# Reshaping a minibinder against an HTH cro/C1-type protein

A tryptophan set in a loop is the most distinctive residue of this largely helical site on the target, an HTH cro/C1-type domain-containing protein. A 77-residue minibinder lies against it with two helices. All structures and effects on binding described here are predicted by computation, not measured in a laboratory.

Target sequence: MTPFGRRMRELRAARGATLTEMATAIGVSPTYLSALETGKRGKPTWALVQRIIAYFNVIWDEAEDLQRLAEVSHPRVTVDTAGLSPEATELANLLAVEIAHLPPEAVAELLGRLKILRKRA

Starting binder: SSLSREEKIALYKKRIAYAINEYEEAERNLRKYTKKFAASGGGDKDAEKKVGETIEILKMWERKIRDLKRVLRALQA

The two are predicted to dock like this:
Amino acid sequence: MTPFGRRMRELRAARGATLTEMATAIGVSPTYLSALETGKRGKPTWALVQRIIAYFNVIWDEAEDLQRLAEVSHPRVTVDTAGLSPEATELANLLAVEIAHLPPEAVAELLGRLKILRKRA
Amino acid sequence: SSLSREEKIALYKKRIAYAINEYEEAERNLRKYTKKFAASGGGDKDAEKKVGETIEILKMWERKIRDLKRVLRALQA
Repeated sequence: MTPFGRRMRELRAARGATLTEMATAIGVSPTYLSALETGKRGKPTWALVQRIIAYFNVIWDEAEDLQRLAEVSHPRVTVDTAGLSPEATELANLLAVEIAHLPPEAVAELLGRLKILRKRA
Repeated sequence: SSLSREEKIALYKKRIAYAINEYEEAERNLRKYTKKFAASGGGDKDAEKKVGETIEILKMWERKIRDLKRVLRALQA
């Protein structure tokens, strides 16, 4: 499940909307919307994100957060460490092997730490 | 966010332009489905359903355009 897919399911549930009702309003198939929600489909187009923002009637920071979550919702990622430090190369390779075996709370801790370090950069 | 005031203004202008395009498409669709329903003498249930759905899409984009313009005014103030 992607960050965007989780958020979209939360918003749809809060509205009490079916997949079919939402899919009609935003101009996609219910199958595509289900795949987006469950993370089988990756990053939605910018245009589709605008339709979803309009559908949920979100504004200001919530609309910006939805757009940001879409940007980080690729379920398959590649990290190119050519020309980076040995530590960057080791980190990327260890993460690729270990992420599926880490418990959810450990993944959340690593994510939180990365966000803190990103702010310092 | 890390966007400058000018960058946010440009983003919201782009969002407004997109929303207007979606509104205009819904207007064309409403005219199309209303004509189909009228031509059937009121018997075309599919056209009737699409009229209702399209009216809701128009309302959605009208609200979004209003809200986006409010944000743009606040950014430009």

Each mutant carries one mutation in the binder and is compared with the template, meaning the best design up to that point. The starting binder is the first template.

## Ser2→Asn

Binder Ser2 sits in the opening loop and makes no lasting contact with the target. If a mutant differs from the template only by Ser2→Asn, how does its affinity compare?

Predicted affinity is roughly unchanged, and the template stays. The asparagine also remains clear of the target, which probably explains the lack of effect.

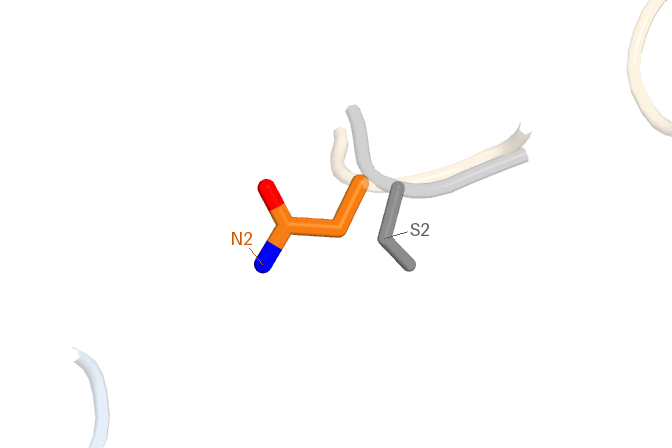
Ser2→Asn has no target residue near enough to draw, in a color scheme that shows old side chains gray, new ones orange and target residues blue. These views use one predicted model apiece and draw its polar contacts as dashes; some don't hold up in repeat predictions, and the text doesn't count them.

## Lys14→Ile

Lys14, on the binder's first helix, rests against target Trp46. Does Lys14→Ile strengthen or weaken the complex?

It is predicted to weaken it, so lysine stays. The mutant cannot be placed reliably on the target, leaving its contacts unknown. A long, flexible side chain can lie along a tryptophan ring, and the shorter, branched isoleucine may be unable to do so.

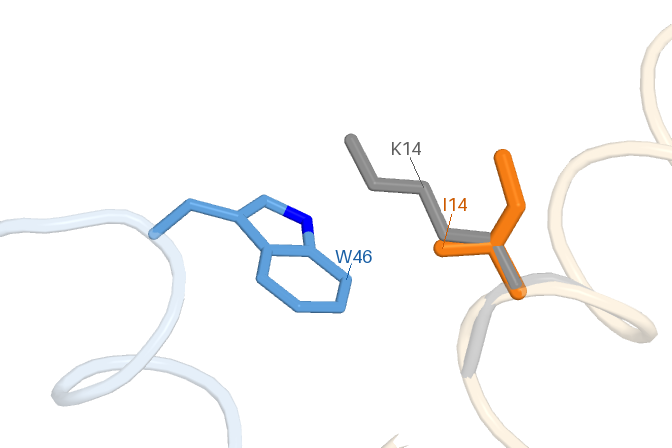
Lys14→Ile is shown beside target Trp46.

## Arg15→Glu

Arg15, also on the binder's first helix, forms a hydrogen bond with target Gln50. In what direction, if any, does Arg15→Glu move binding?

Predicted binding drops sharply, and the mutation is set aside. No dependable bound arrangement emerges. Reversing the charge removes a hydrogen-bond donor and would put an acid near target Glu64, so repulsion is a likely contributor.

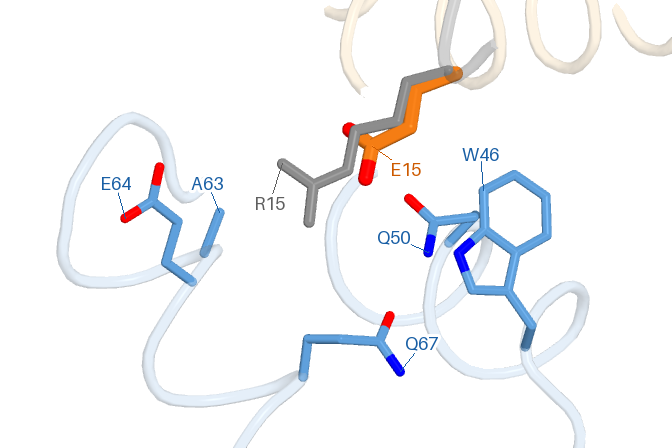
The Arg15→Glu mutant is laid onto the template's pose, with target Trp46, Gln50, Glu64 and Gln67 in view.

## Ile57→Gln

Ile57, on the binder's second helix, only grazes target Thr24 and Ala25. Would you agree that Ile57→Gln makes a better binder?

The prediction disagrees: the mutant binds worse, and isoleucine stays. Its position on the target is too uncertain to read contacts from. One possibility is that a polar amide is a poor neighbor for the methyl groups of these target residues.

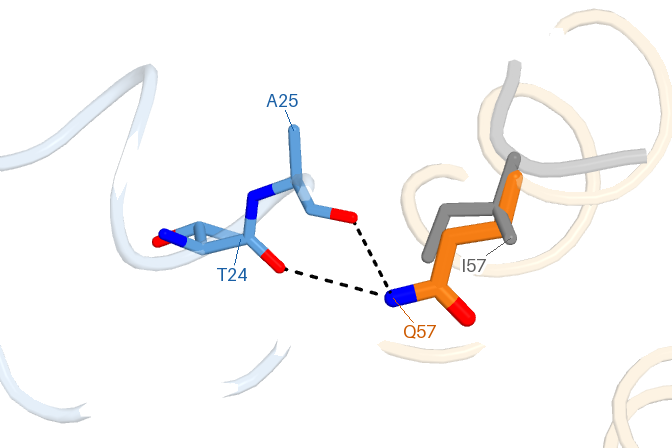
Ile57→Gln is shown with target Thr24 and Ala25.

## Lys64→His

Lys64, on the binder's second helix, lies against target Ile53 and Ala54 and hydrogen-bonds to the backbone of target Val58. Imagine the template with just Lys64→His: how would its affinity compare?

Predicted affinity is far higher, and this mutant becomes the template. Histidine keeps the packing but bonds to target Asn57 in place of Val58. The binder's first helix gains contacts too: Tyr12 bonds to the backbone of target Trp60, Arg15 forms a salt bridge with target Glu64, and Tyr18 settles against target Arg51. The compact, polar ring may let the whole binder seat more snugly.

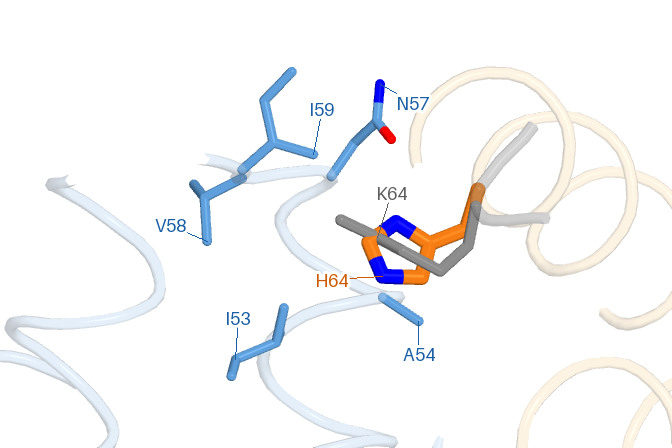
Lys64→His is shown among target Ile53, Ala54, Asn57, Val58 and Ile59.

## His64→Met

Binder His64 now touches target Ile53 and Ala54 while bonding to target Asn57. Does His64→Met tighten or loosen the complex?

The modeled complex is weaker, so histidine stays. Methionine preserves the local packing but loses the hydrogen bond, and the first-helix contacts that arrived with histidine disappear. Nonpolar bulk alone seems insufficient here.

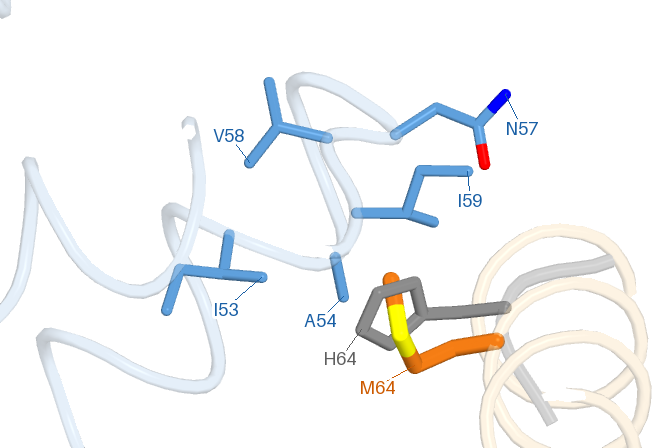
His64→Met is shown with target Ile53, Ala54 and the loop from Asn57 to Ile59.

## Met60→Ala

Met60, on the binder's second helix, covers target Ala54 and Tyr55. Which way, if at all, does Met60→Ala shift binding?

Computed binding moves downward, and methionine is retained. Alanine has no persistent contact with the target, presumably because its methyl group cannot reach the surface that methionine covers.

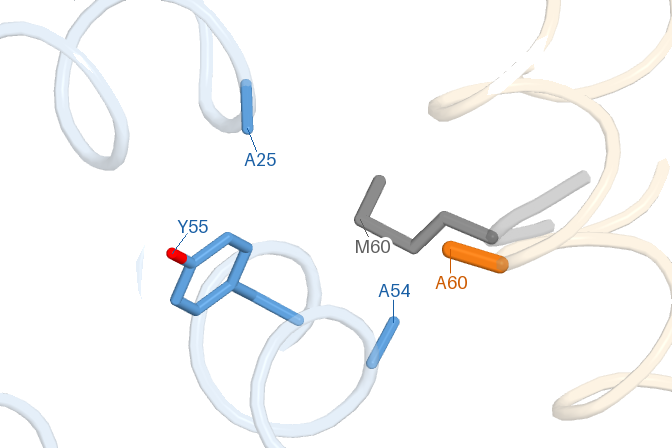
Met60→Ala is shown opposite target Ala25, Ala54 and Tyr55.

## Ser1→His

Ser1, at the very start of the binder, has no stable partner on the target. Suppose someone claims that Ser1→His improves binding: do you agree?

The prediction puts the two about equal, and the template is unchanged. Histidine finds no partner either, so this end of the chain appears too remote to matter.

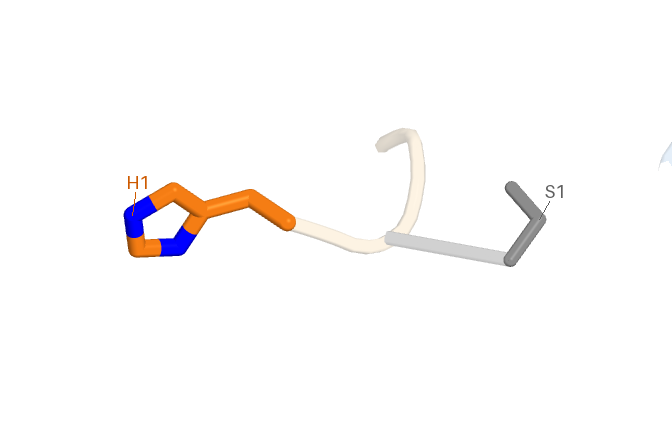
Ser1→His is shown with the template laid onto the mutant's pose and no target residue close enough to draw.

## Leu68→Ile

Leu68, on the binder's second helix, just brushes target Ile59. Picture a version differing only by Leu68→Ile: what happens to its affinity?

Expected affinity is comparable, and leucine stays. Isoleucine makes no sustained contact with the target, which suggests that the original light touch contributes little.

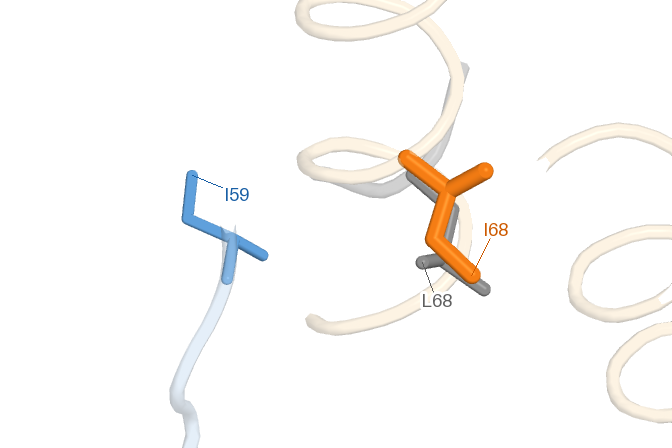
Leu68→Ile is shown near target Ile59.

## Lys14→Arg

Binder Lys14 still leans on target Trp46 in the current template. Does Lys14→Arg strengthen or weaken the complex?

It does neither in the prediction, so lysine is kept. Arginine lies against the same ring. Both residues are long, flexible and positively charged, which may be why arginine can stand in where isoleucine cannot.

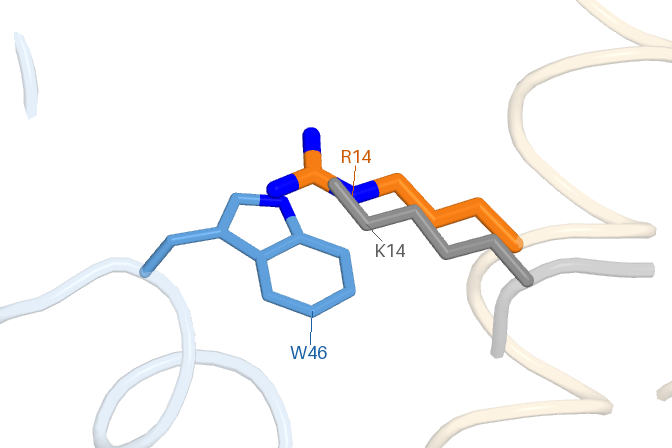
Lys14→Arg is shown next to target Trp46.

## Ala74→Leu

Ala74, near the end of the binder's second helix, sits against target Trp60. In what direction, if any, does Ala74→Leu move binding?

Predicted binding stays put, as does the template. Leucine contacts the same tryptophan. There is apparently room for a larger side chain, but little to gain from it.

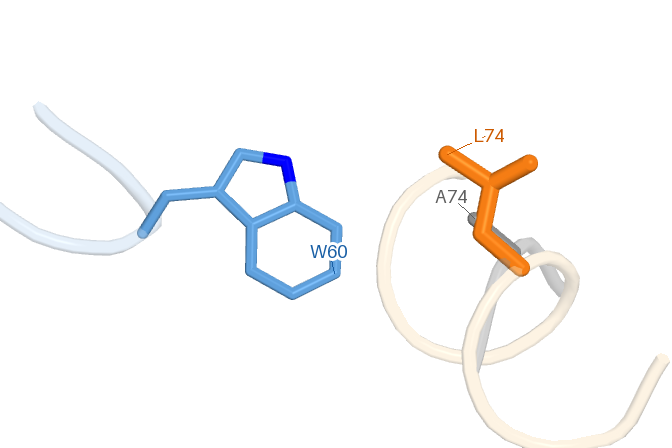
Ala74→Leu is shown beside target Trp60.

## His64→Asp

Binder His64 combines packing against target Ile53 and Ala54 with a hydrogen bond to target Asn57. Is it fair to expect a better binder from His64→Asp?

No, it is predicted to bind far worse, and histidine remains. The mutant has no trustworthy placement on the target. Aspartate lacks the ring's packing surface, and burying its charge beside nonpolar side chains is probably costly.

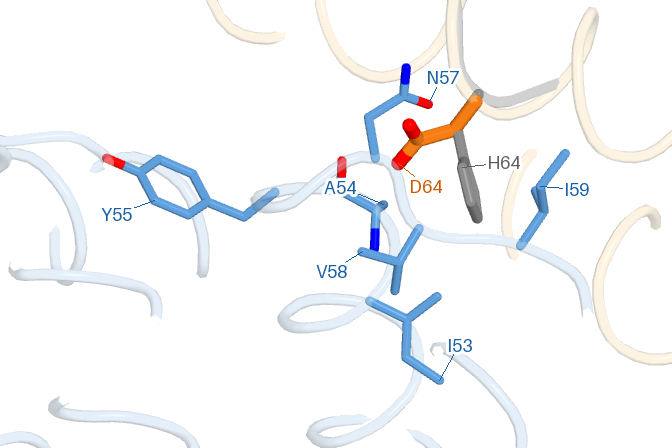
The His64→Asp mutant is laid onto the template's pose, near target Ile53, Ala54, Tyr55 and Asn57.

## Met60→Val

Binder Met60 reaches across to target Ala54 and Tyr55. If Met60→Val is the only difference, how does affinity compare with the template's?

Computed affinity is lower, and the mutation is dropped. Valine touches target Ala54 but misses Tyr55. Binder Glu22 gains a salt bridge with target Arg51, while packing is lost between binder Tyr18 and that arginine, and between binder Ile57 and target Ala25. Together with the alanine mutant, this suggests that position 60 needs length as well as nonpolar character.

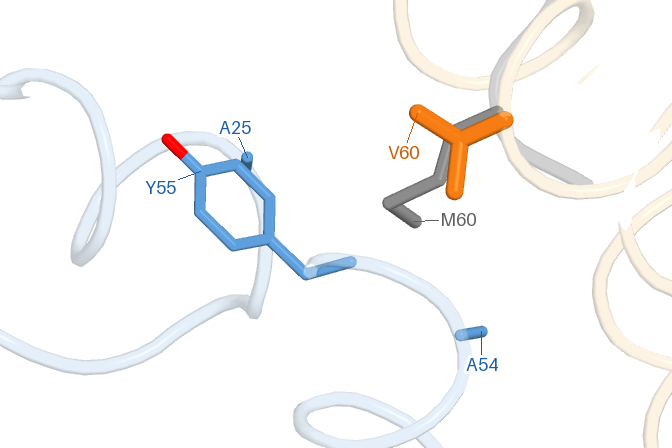
Met60→Val is shown with target Ala25, Ala54 and Tyr55.

## Ile57→Val

In the current template, binder Ile57 rests on target Ala25. Does Ile57→Val make the complex stronger or weaker?

Neither, according to the prediction, so isoleucine stays. Valine only skims that alanine. Given the glutamine result, remaining nonpolar may matter more here than the exact size.

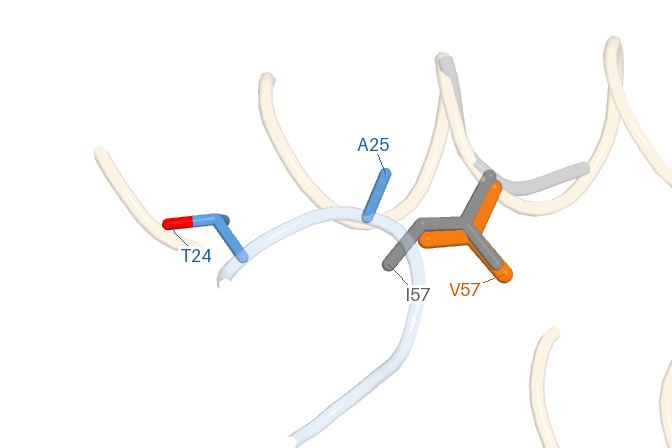
Ile57→Val is shown facing target Thr24 and Ala25.

## Ala74→Gly

The methyl group of binder Ala74 is its whole side chain, and the residue meets target Trp60. Where, if anywhere, does Ala74→Gly take binding?

Predicted binding goes down, and alanine is kept. Glycine holds no steady contact, and neighboring binder Leu75 also comes away from the tryptophan. Glycine tends to loosen helices, so it may both remove a packing surface and fray this end of the binder.

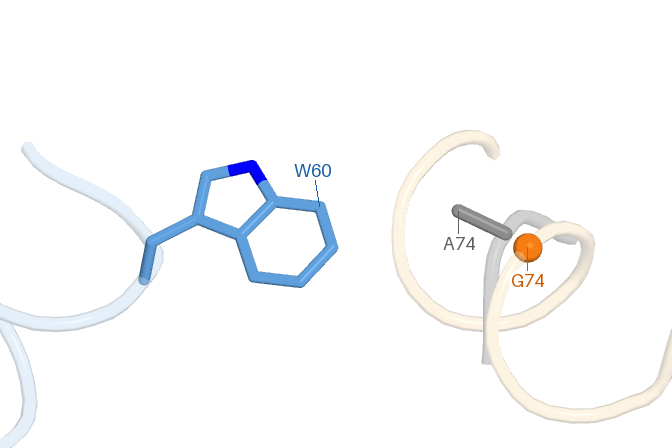
Ala74→Gly is shown with target Trp60.

## Arg15→Tyr

Binder Arg15 now has a hydrogen bond to target Gln50 and a salt bridge with target Glu64. Would you accept the claim that Arg15→Tyr binds better?

The prediction says it binds worse, so arginine stays. Tyrosine lies against target Trp46, Gln50 and Gln67 and bonds to Gln67, but gives up arginine's polar links. Binder Tyr18 also loses its hydrogen bond and packing with target Arg51, which gains a salt bridge to binder Glu22. The new contacts apparently fail to repay those lost.

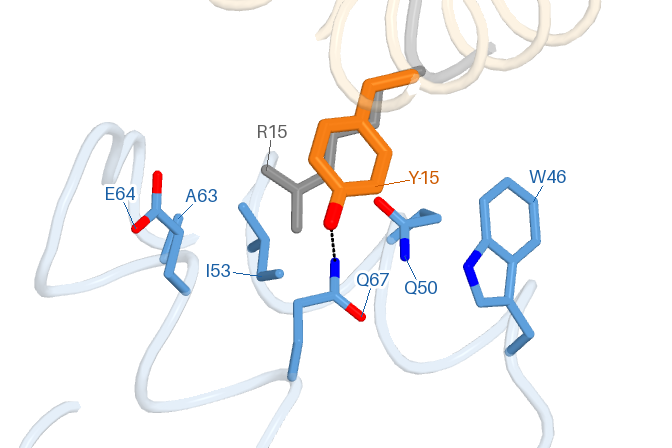
Arg15→Tyr is shown among target Trp46, Gln50, Glu64 and Gln67.

## His64→Val

Binder His64 sits over target Ile53 and Ala54, hydrogen-bonded to target Asn57. Imagine changing only His64→Val: how would affinity compare?

Predicted affinity is far lower, and the template keeps histidine. Valine touches just target Ala54. Binder Arg15 loses its salt bridge, and binder Tyr18 and Ile57 lose their packing on target Arg51 and Ala25, respectively. New links from binder Glu22 to target Arg51 and from binder Arg63 to target Asn57 do not compensate. A short, branched side chain probably can neither fill this spot nor supply its polar contact.

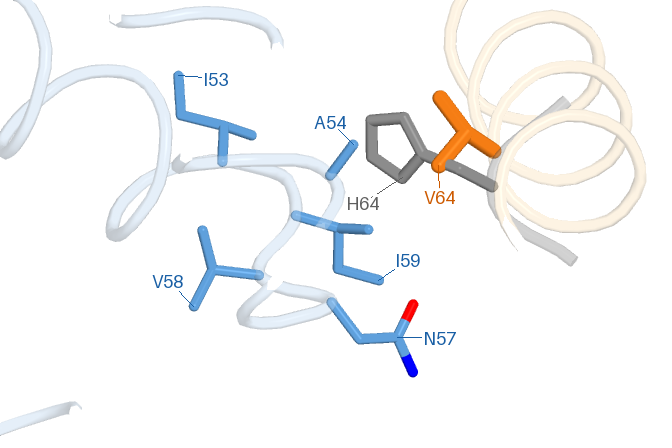
His64→Val is shown against target Ile53, Ala54, Asn57, Val58 and Ile59.

## Asp67→Ser

Asp67, on the binder's second helix, hydrogen-bonds to target Asn57 in the current template. Does Asp67→Ser strengthen or weaken the complex?

It is predicted to strengthen it, and the mutant becomes the template. Serine keeps the hydrogen bond, and binder His64 now packs against target Asn57 as well as bonding to it. A small, neutral hydroxyl may allow a closer fit while avoiding the cost of partly burying a charge.

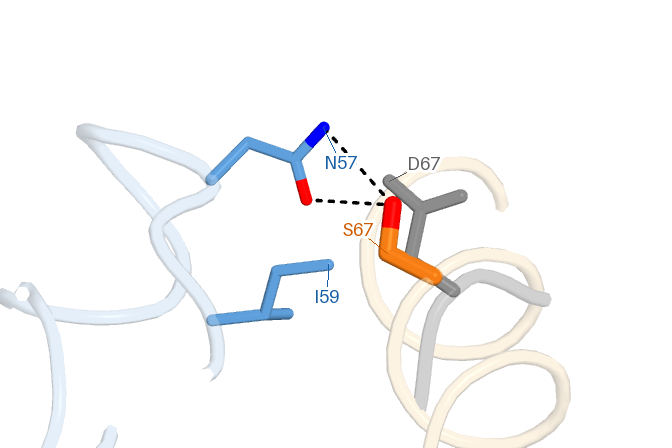
Asp67→Ser is shown with target Asn57 and Ile59.

## Lys64→His/Asp67→Ser and what the target asks for

The best design of the series carries Lys64→His/Asp67→Ser. It is predicted to bind far better than the starting binder, and its interface is modeled with confidence.

Final binder: SSLSREEKIALYKKRIAYAINEYEEAERNLRKYTKKFAASGGGDKDAEKKVGETIEILKMWERHIRSLKRVLRALQA

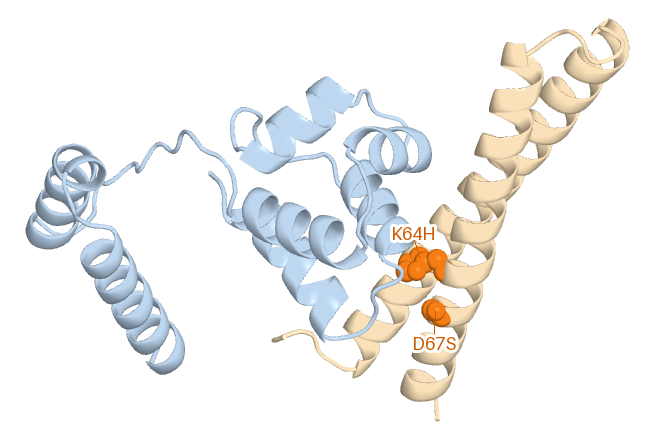
The whole final complex is shown with the target pale blue, the binder pale orange and the side chains from Lys64→His/Asp67→Ser as orange spheres.

Around target Ile53, Ala54 and Asn57, the predictions favor side chains that fit compactly and form hydrogen bonds. Histidine at binder position 64 ranks above lysine, methionine, valine and aspartate, and alongside it serine at position 67 ranks above aspartate.

On the binder's first helix, they favor arginine at position 15, facing target Gln50 and Glu64, and lysine or arginine at position 14, along target Trp46. On the second helix, they favor nonpolar cover: a long methionine at 60 for target Ala54 and Tyr55, isoleucine or valine at 57 near target Ala25, and alanine or leucine at 74 for target Trp60. Binder Tyr12, Tyr18, Trp61 and Val71 also line the modeled interface, though no mutant tests them, while the mutations at 1, 2 and 68 make little predicted difference.

The predictions argue against giving the binder an acid at 15 or 64, tyrosine at 15, isoleucine at 14, glutamine at 57, a short side chain at 60, a purely nonpolar one at 64, or glycine at 74.